Student: The target is peroxisomal trans-2-enoyl-CoA reductase from Pseudomonadota.

Target sequence: MNGWLAGKRARIEGDAPAITAAIEAAGAVLVADGEGDCDIWVHIAPHSEIKRAHEIGYSEWRANLDAGLDRRFLGAQKFAAECRKRGRGGAVLFVGAPEQALGADHAAAAGALGNLTKTLGVEWARDGIRVNSILTRTSEETLGHLAAYLVSDYAAYVTGAVMGVDLDD

Starting minibinder: NNDGDKLFAIYDIEMVAEDGDHSVDVKFLLFPRTLSDREAERLIDKLVDDLIRPVFGDRKVRVRTERVGER

In silico complex, binder last:
């Protein structure tokens, strides 16, 4: 098996068909939570309506931070614990829009992503757990190839990286 | 490397299609300090080569790499 992700098991949370297709095409088996060993965890930011800051209620604010920030940390933490328990490394990928393209609630979650990626990438390097992120305004097929690369063993020295794709100002 | 206290060298990489409409910015790439500068540069060149065709297709790409720190 000589594909980028041959023999890998991946768990993907969120909706990004190009990334899902590329990870499968690279030879990974997609697995659900609790379906045994997992080598790769991918989280794609949820889509939601962009609102002006004054229109965002407290419960909506809290829910969007939970979905876009808390879930990333807690999901990565759970995945890392699984890696440590089986004595093997792994790859985490966070995907989302840059904060400049979002409303205040989603932008706050996206702004935290860079620091979360860097902090976890440094802390978990000793465990062989890599943590990277992609910031993009688009969902083209080129994202699928980049995502597959970042979670593959070809990116073994790539951790803590924040990669922007087509981030026009 | 001051006495091996730092674990990583930090690099930034910018890859821009010469038509200007497609770019990849890699921020905060960490390489172990146990790699020589030459080894790190070779791995960065490999990363760039692995990304150029799938991400940029047949476009001409300008690449800039900068070592920006240590951790």
């Amino acid at each position: 098996m000589n594909g980028w992700l041959a023999g890998k098991r991946a768990r993907i949370e969120g909706d990004a068909p190009a990334i899902t297709a590329a990870i499968e095409a690279a030879g990974a088996v997609l697995v659900a939570d609790g379906e045994g060993d997992c080598d790769i965890w991918v989280h794609i930011a949820p889509h939601s309506e962009i609102k002006r800051a004054h229109e965002i209620g407290y419960s909506e604010w809290r829910a969007n931070l939970d979905a876009g920030l808390d879930r990333r940390f807690l999901g990565a933490q759970k995945f890392a614990a699984e890696c440590r328990k089986r004595g093997r490394g792994g790859a985490v990928l966070f995907v989302g829009a840059p904060e400049q393209a979002l409303g205040a609630d989603h932008a706050a979650a996206a702004g935290a992503l860079g620091n979360l990626t860097k902090t976890l990438g440094v802390e978990w390097a000793r465990d062989g757990i890599r943590v990277n992120s992609i910031l993009t305004r688009t969902s083209e097929e080129t994202l699928g190839h980049l995502a597959a690369y970042l979670v593959s063993d070809y990116a073994a020295y790539v951790t803590g990286a924040v990669m922007g794709v087509d981030l026009d100002d | 490397n001051n006495d091996g206290d730092k674990l990583f060298a930090i690099y930034d990489i910018e890859m821009v299609a010469e038509d200007g409409d497609h770019s990849v910015d890699v921020k905060f790439l960490l390489f172990p300090r146990t790699l020589s500068d030459r080894e790190a540069e070779r791995l960065i060149d490999k990363l760039v080569d692995d990304l150029i065709r799938p991400v940029f297709g047949d476009r001409k790409v300008r690449v800039r790499t900068e070592r920006v720190g240590e951790r």

Tutor: Every structure and effect on binding here is a computational prediction, not a measurement.

Student: Binder V26 rests against target M163. What does V to L at position 26 do to binding?

Tutor: Predicted binding is essentially unaltered. Leucine also reaches target A161, apparently to little benefit. The start remains the running best.

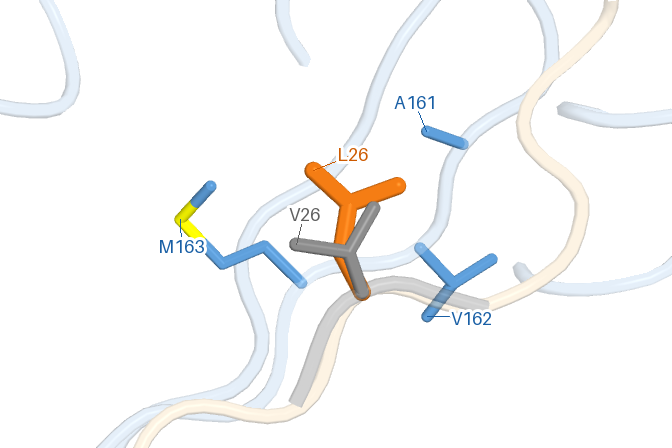
V to L at position 26, with the old side chain gray, the new one orange, and target A161, V162 and M163 blue. In every panel, a dashed line is a polar contact in that particular model; the text counts only contacts that most of the models share.

Student: Binder F28 lies against target K118 and G160. Does F to G at position 28 raise binding?

Tutor: It does in the prediction, making this mutant the running best. Glycine only grazes the target, but binder L29 and L30 gain contacts with target A161 and G121, respectively. Removing the ring may let their strand settle closer.

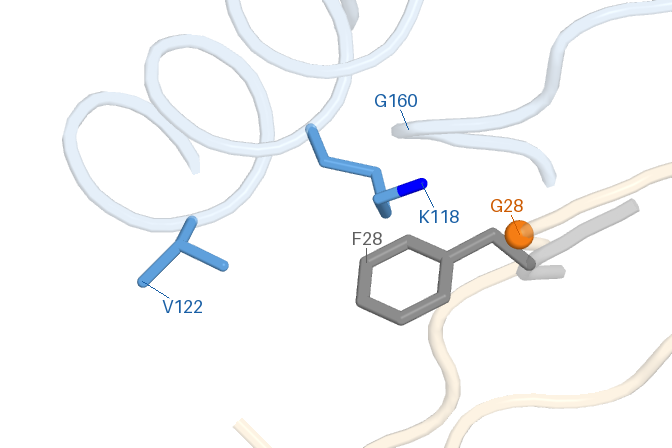
F to G at position 28, with target K118, V122 and G160.

Student: Binder L30 touches target G121, V122, T159 and G160, pairing backbones with T159. Should I expect L to W at position 30 to change binding?

Tutor: Expect a change for the worse. Tryptophan reaches target A125 and still hydrogen-bonds to T159, but the backbone pairing disappears. Its bulk probably displaces the strand.

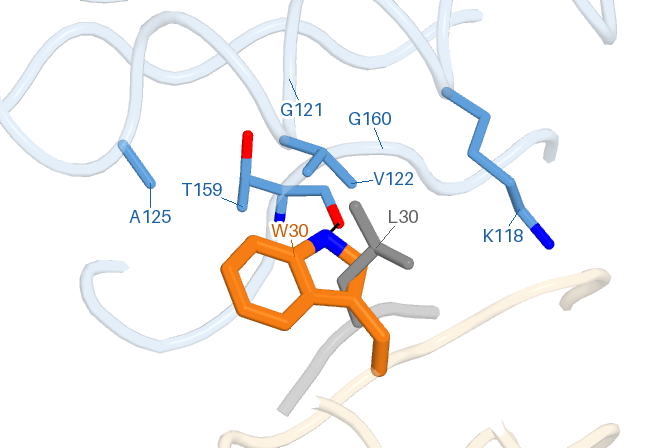
L to W at position 30, with target V122, A125 and T159.

Student: Take V to T at position 24, D to L at 25, L to D at 30 and R to S at 71. On the target, the old 24 grazes G164, 25 and 30 pair backbones with G164 and T159, and 71 contacts K118, T119 and V122. Would these swaps help or hurt?

Tutor: They are predicted to hurt greatly. No reliable bound arrangement emerges, so contacts cannot explain the loss, and no single swap can be blamed.

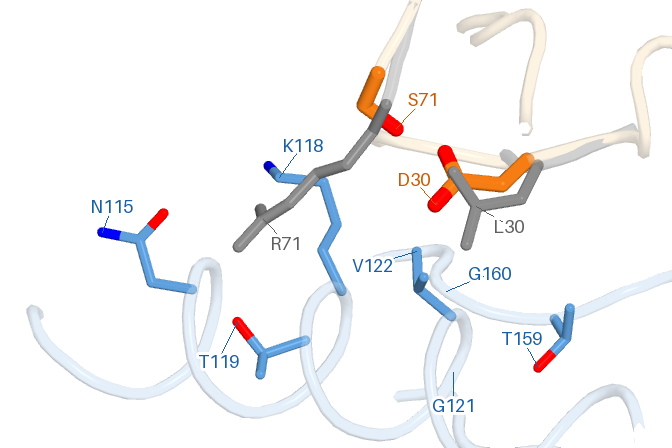
L to D at position 30 and R to S at 71, overlaid on the earlier pose, with target K118, T119, V122 and T159.

Student: Binder S23 hydrogen-bonds to target D166 through its backbone. Is S to K at position 23 beneficial?

Tutor: No, it is predicted to be inconsequential. Lysine keeps those bonds and adds a salt bridge to target D168, perhaps too exposed to water to matter.

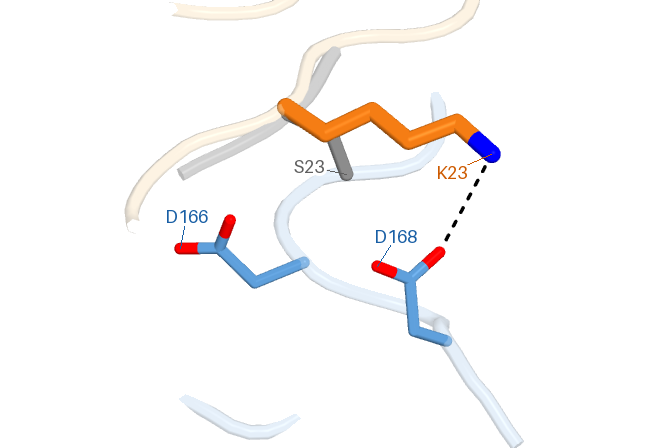
S to K at position 23, with target D166 and D168.

Student: Binder F31 leans on target Y157. What follows from F to L at position 31?

Tutor: Enhanced predicted binding, so the swap joins the running best. Leucine hardly reaches Y157, while binder H22 and P54 pick up target T142 and M1, respectively. A smaller side chain may let the whole binder seat better.

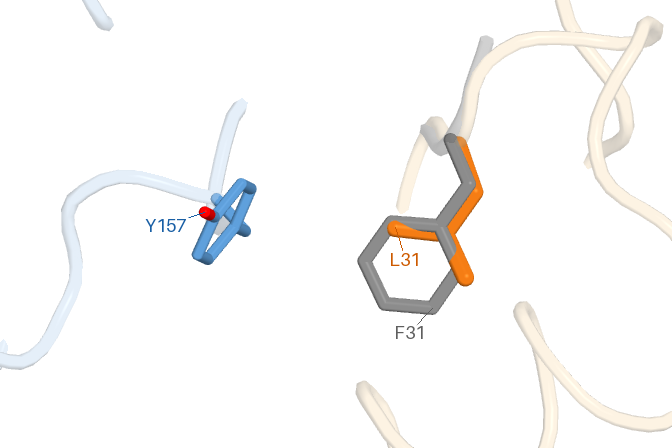
F to L at position 31, with target Y157.

Student: Binder L30 now touches target K118 as well as its earlier partners. Does L to I at position 30 raise binding?

Tutor: It doesn't; predicted binding falls sharply. Isoleucine keeps only target V122 and loses the backbone bond to T159. Branching right beside the backbone may obstruct that pairing.

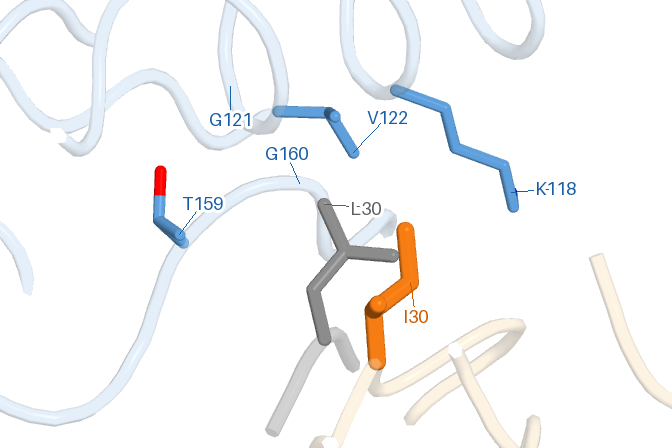
L to I at position 30, with target K118, V122 and T159.

Student: Binder P54, in the helix, touches target M1 and H145. Would P to I at position 54 leave binding intact or change it?

Tutor: Change it, much for the better in the prediction, giving a new running best. Isoleucine nestles against target W4, H145, L146 and Y149, and binder D50 gains a hydrogen bond to that tyrosine. The swap probably fills a hydrophobic patch, and removing proline may also ease the helix.

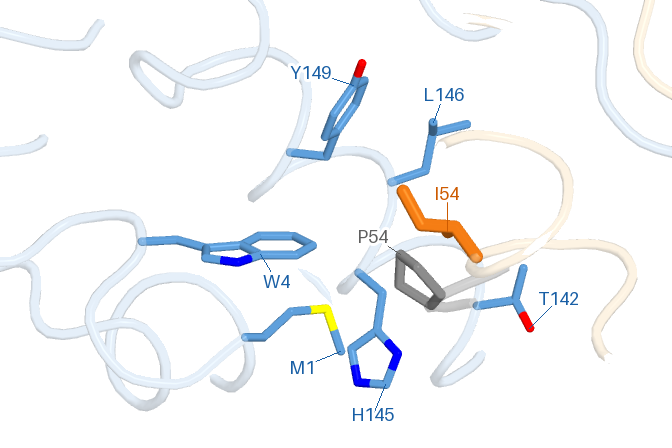
P to I at position 54, with target W4, H145, L146 and Y149.

Student: Binder L30 still contacts target G121, V122, T159 and G160. Would L to S at position 30 help or hurt?

Tutor: Neither, really, as modelled, so leucine stays. Serine touches only T159 but preserves the backbone bond, suggesting that this pairing matters more than side-chain packing.

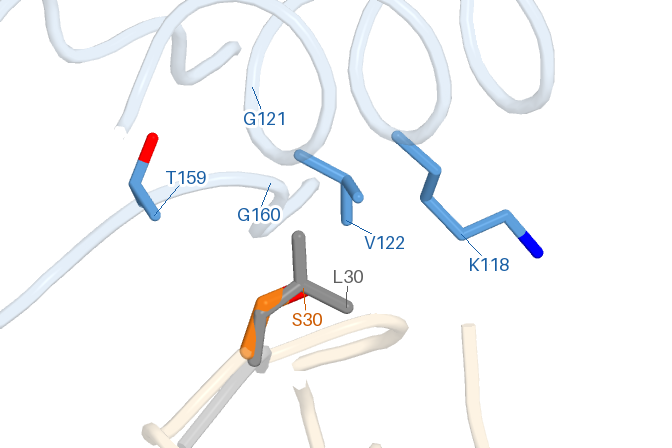
L to S at position 30, with target G121, V122, T159 and G160.

Student: Binder D50 touches and hydrogen-bonds to target Y149. Can D to I at position 50 be called beneficial?

Tutor: No, computed binding barely moves. Isoleucine lies against Y149 without the hydrogen bond, and binder I54 loses target W4. That bond seems dispensable.

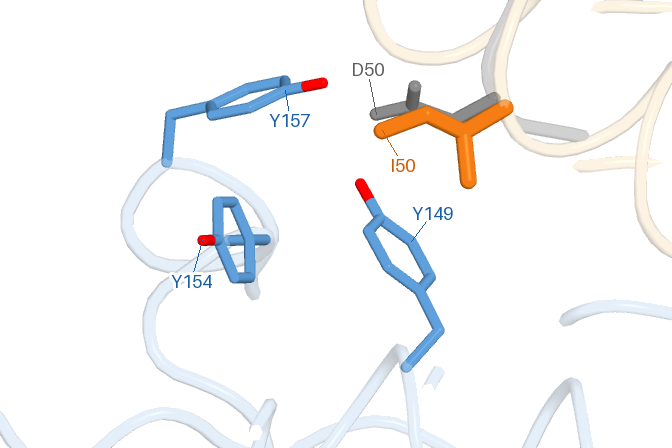
D to I at position 50, with target Y149, Y154 and Y157.

Student: Consider G to I at position 4, F to W at 8, K to M at 27 and L to R at 43. On the target, the old 4 grazes V122, 8 touches V122 and A125, 27 pairs backbones with V162, and 43 touches Y157. What is the consequence?

Tutor: Much the same predicted binding, so none is kept. Those contacts persist, with added packing from binder I4 on target V122 and binder M27 on target V162. The individual effects may be small or may cancel.

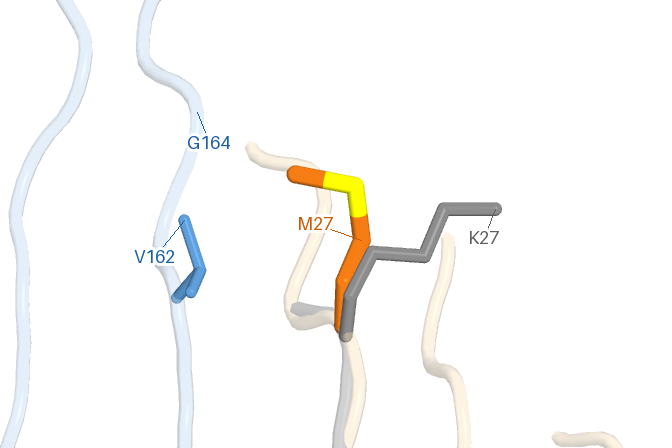
K to M at position 27, with target V162 and G164.

Student: Another mutant combines G to S at position 4, K to E at 27, G to H at 28 and L to I at 51. On the target, the old 4 grazes V122, 27 pairs with V162, 28 skims T159 through A161, and 51 touches M163. Does binding rise?

Tutor: It does in the prediction, and all four enter the running best. Binder E27 forms a salt bridge with target K118, while binder H28 touches that lysine and hydrogen-bonds to the backbone of target G160. Binder I51 keeps target M163, and the serine makes no lasting contact. The new polar contacts plausibly help, though no swap is isolated.

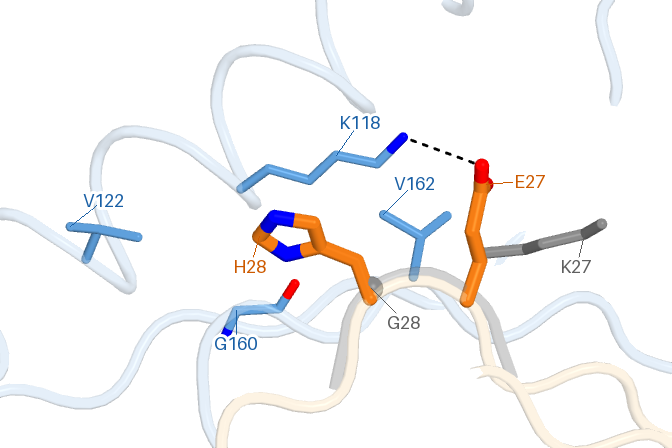
K to E at position 27 and G to H at 28, with target K118, G160 and V162.

Student: Given binder H28's contacts with target K118 and G160, should H to N at position 28 change binding?

Tutor: It is expected to leave it intact, and histidine stays. Asparagine reproduces both contacts, so the ring seems unnecessary.

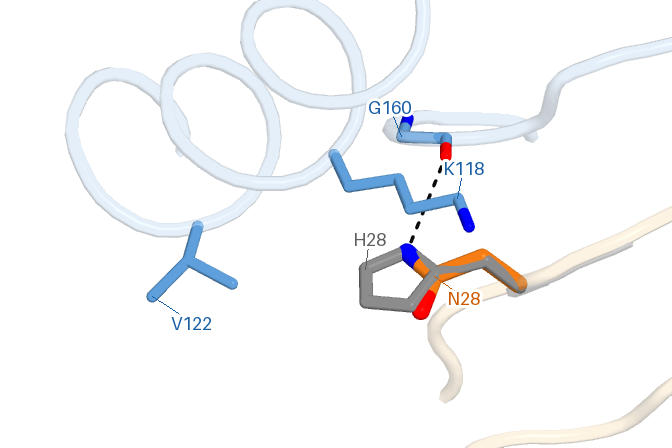
H to N at position 28, with target K118, V122 and G160.

Student: Binder L29 sits against target V158. Would L to E at position 29 help or hurt?

Tutor: Hurt, severely, in the prediction. Glutamate keeps V158 and bonds to the backbone of target T159, while binder H28 trades its hydrogen bond with target G160 for one with K118. Burying a charge beside valine probably costs more than the new bonds repay.

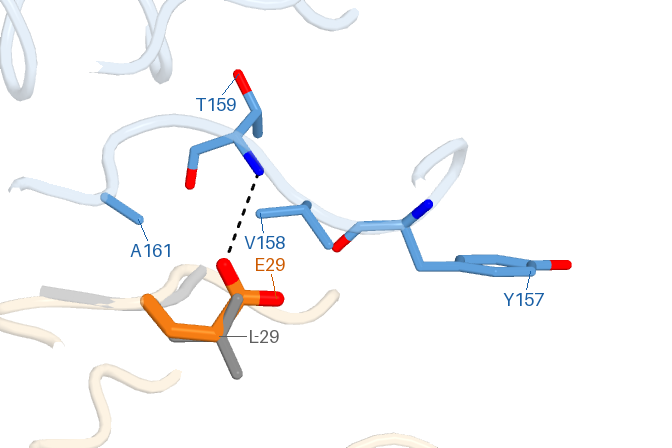
L to E at position 29, with target V158 and T159.

Student: Binder H22 hydrogen-bonds to target D166. Is H to R at position 22 beneficial?

Tutor: No, it makes little predicted difference. Arginine forms salt bridges with target E140 and D166, but shedding water may offset the attraction.

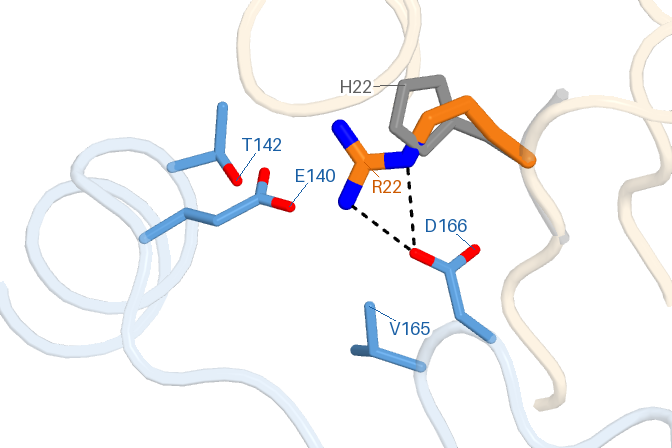
H to R at position 22, with target E140 and D166.

Student: Binder K46 just brushes target Y154 and Y157. How would you summarise K to R at position 46?

Tutor: Predicted binding is about unchanged. Arginine settles against Y157, apparently too modest a gain to count.

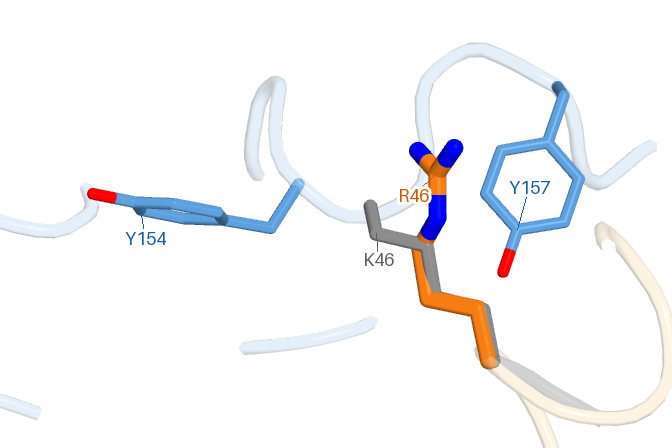
K to R at position 46, with target Y154 and Y157.

Student: Binder R71 hydrogen-bonds to target T119 and touches V122. Does R to K at position 71 raise binding?

Tutor: It doesn't; computed binding is flat. Lysine keeps V122 and loses the bond, which presumably contributes little.

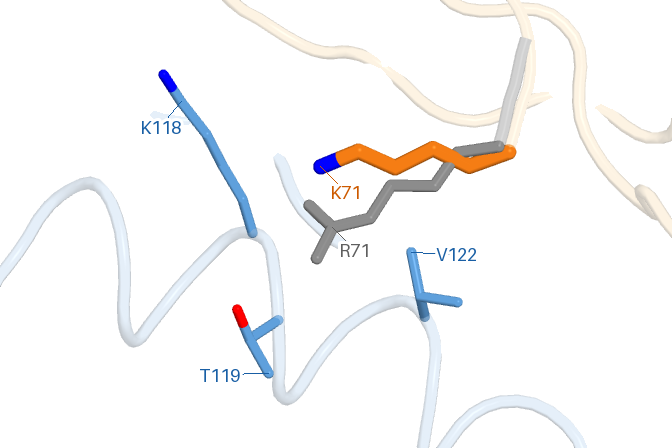
R to K at position 71, with target K118, T119 and V122.

Student: Binder H28 still engages target K118 and G160. Would H to D at position 28 leave binding intact?

Tutor: The predicted change is for the worse. Aspartate forms a salt bridge with K118 but drops the G160 bond. Binder E27 loses its own bridge, and binder R71 sits near the like-charged K118. The two acids may compete for one lysine.

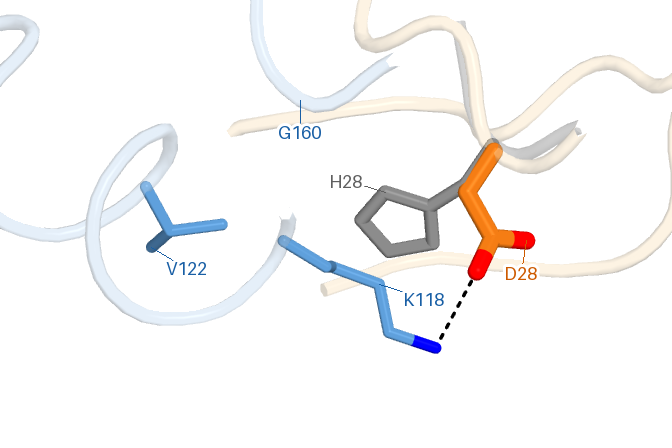
H to D at position 28, with target K118, V122 and G160.

Student: Which design ranks best overall?

Tutor: The one carrying S4, E27, H28, L31, I51 and I54, predicted to bind far better than the start.

Its sequence: NNDSDKLFAIYDIEMVAEDGDHSVDVEHLLLPRTLSDREAERLIDKLVDDIIRIVFGDRKVRVRTERVGER

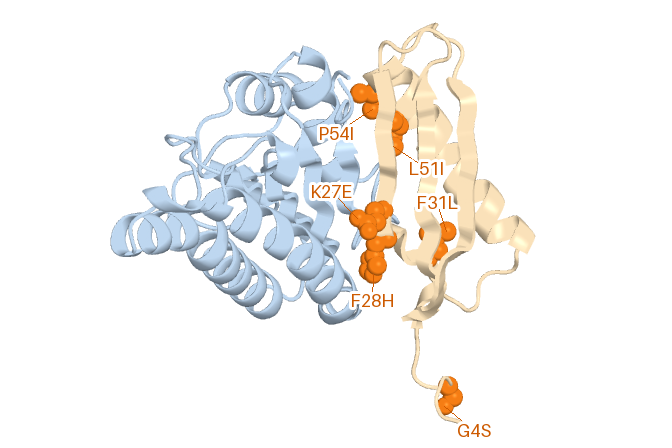
The final complex, with the target pale blue, the binder pale orange and side chains that differ from the start as orange spheres.

Student: What does this target want from a binder?

Tutor: The predictions favor a strand whose positions 23, 25, 27 and 30 pair backbones with target D166, G164, V162 and T159. Along that strand they favor hydrophobic leucine at 29, leucine or serine at 30, and leucine over phenylalanine at 31. A neutral hydrogen-bond donor, histidine or asparagine, suits 28, plausibly aided by glutamate at 27 facing target K118. On the binder's helix, they strongly favor isoleucine over proline at 54, against the target's W4, H145, L146 and Y149 patch.

They disfavor phenylalanine or aspartate at binder position 28, glutamate at 29, and tryptophan or isoleucine at 30. Extra salt bridges from 22 or 23 bring little predicted gain.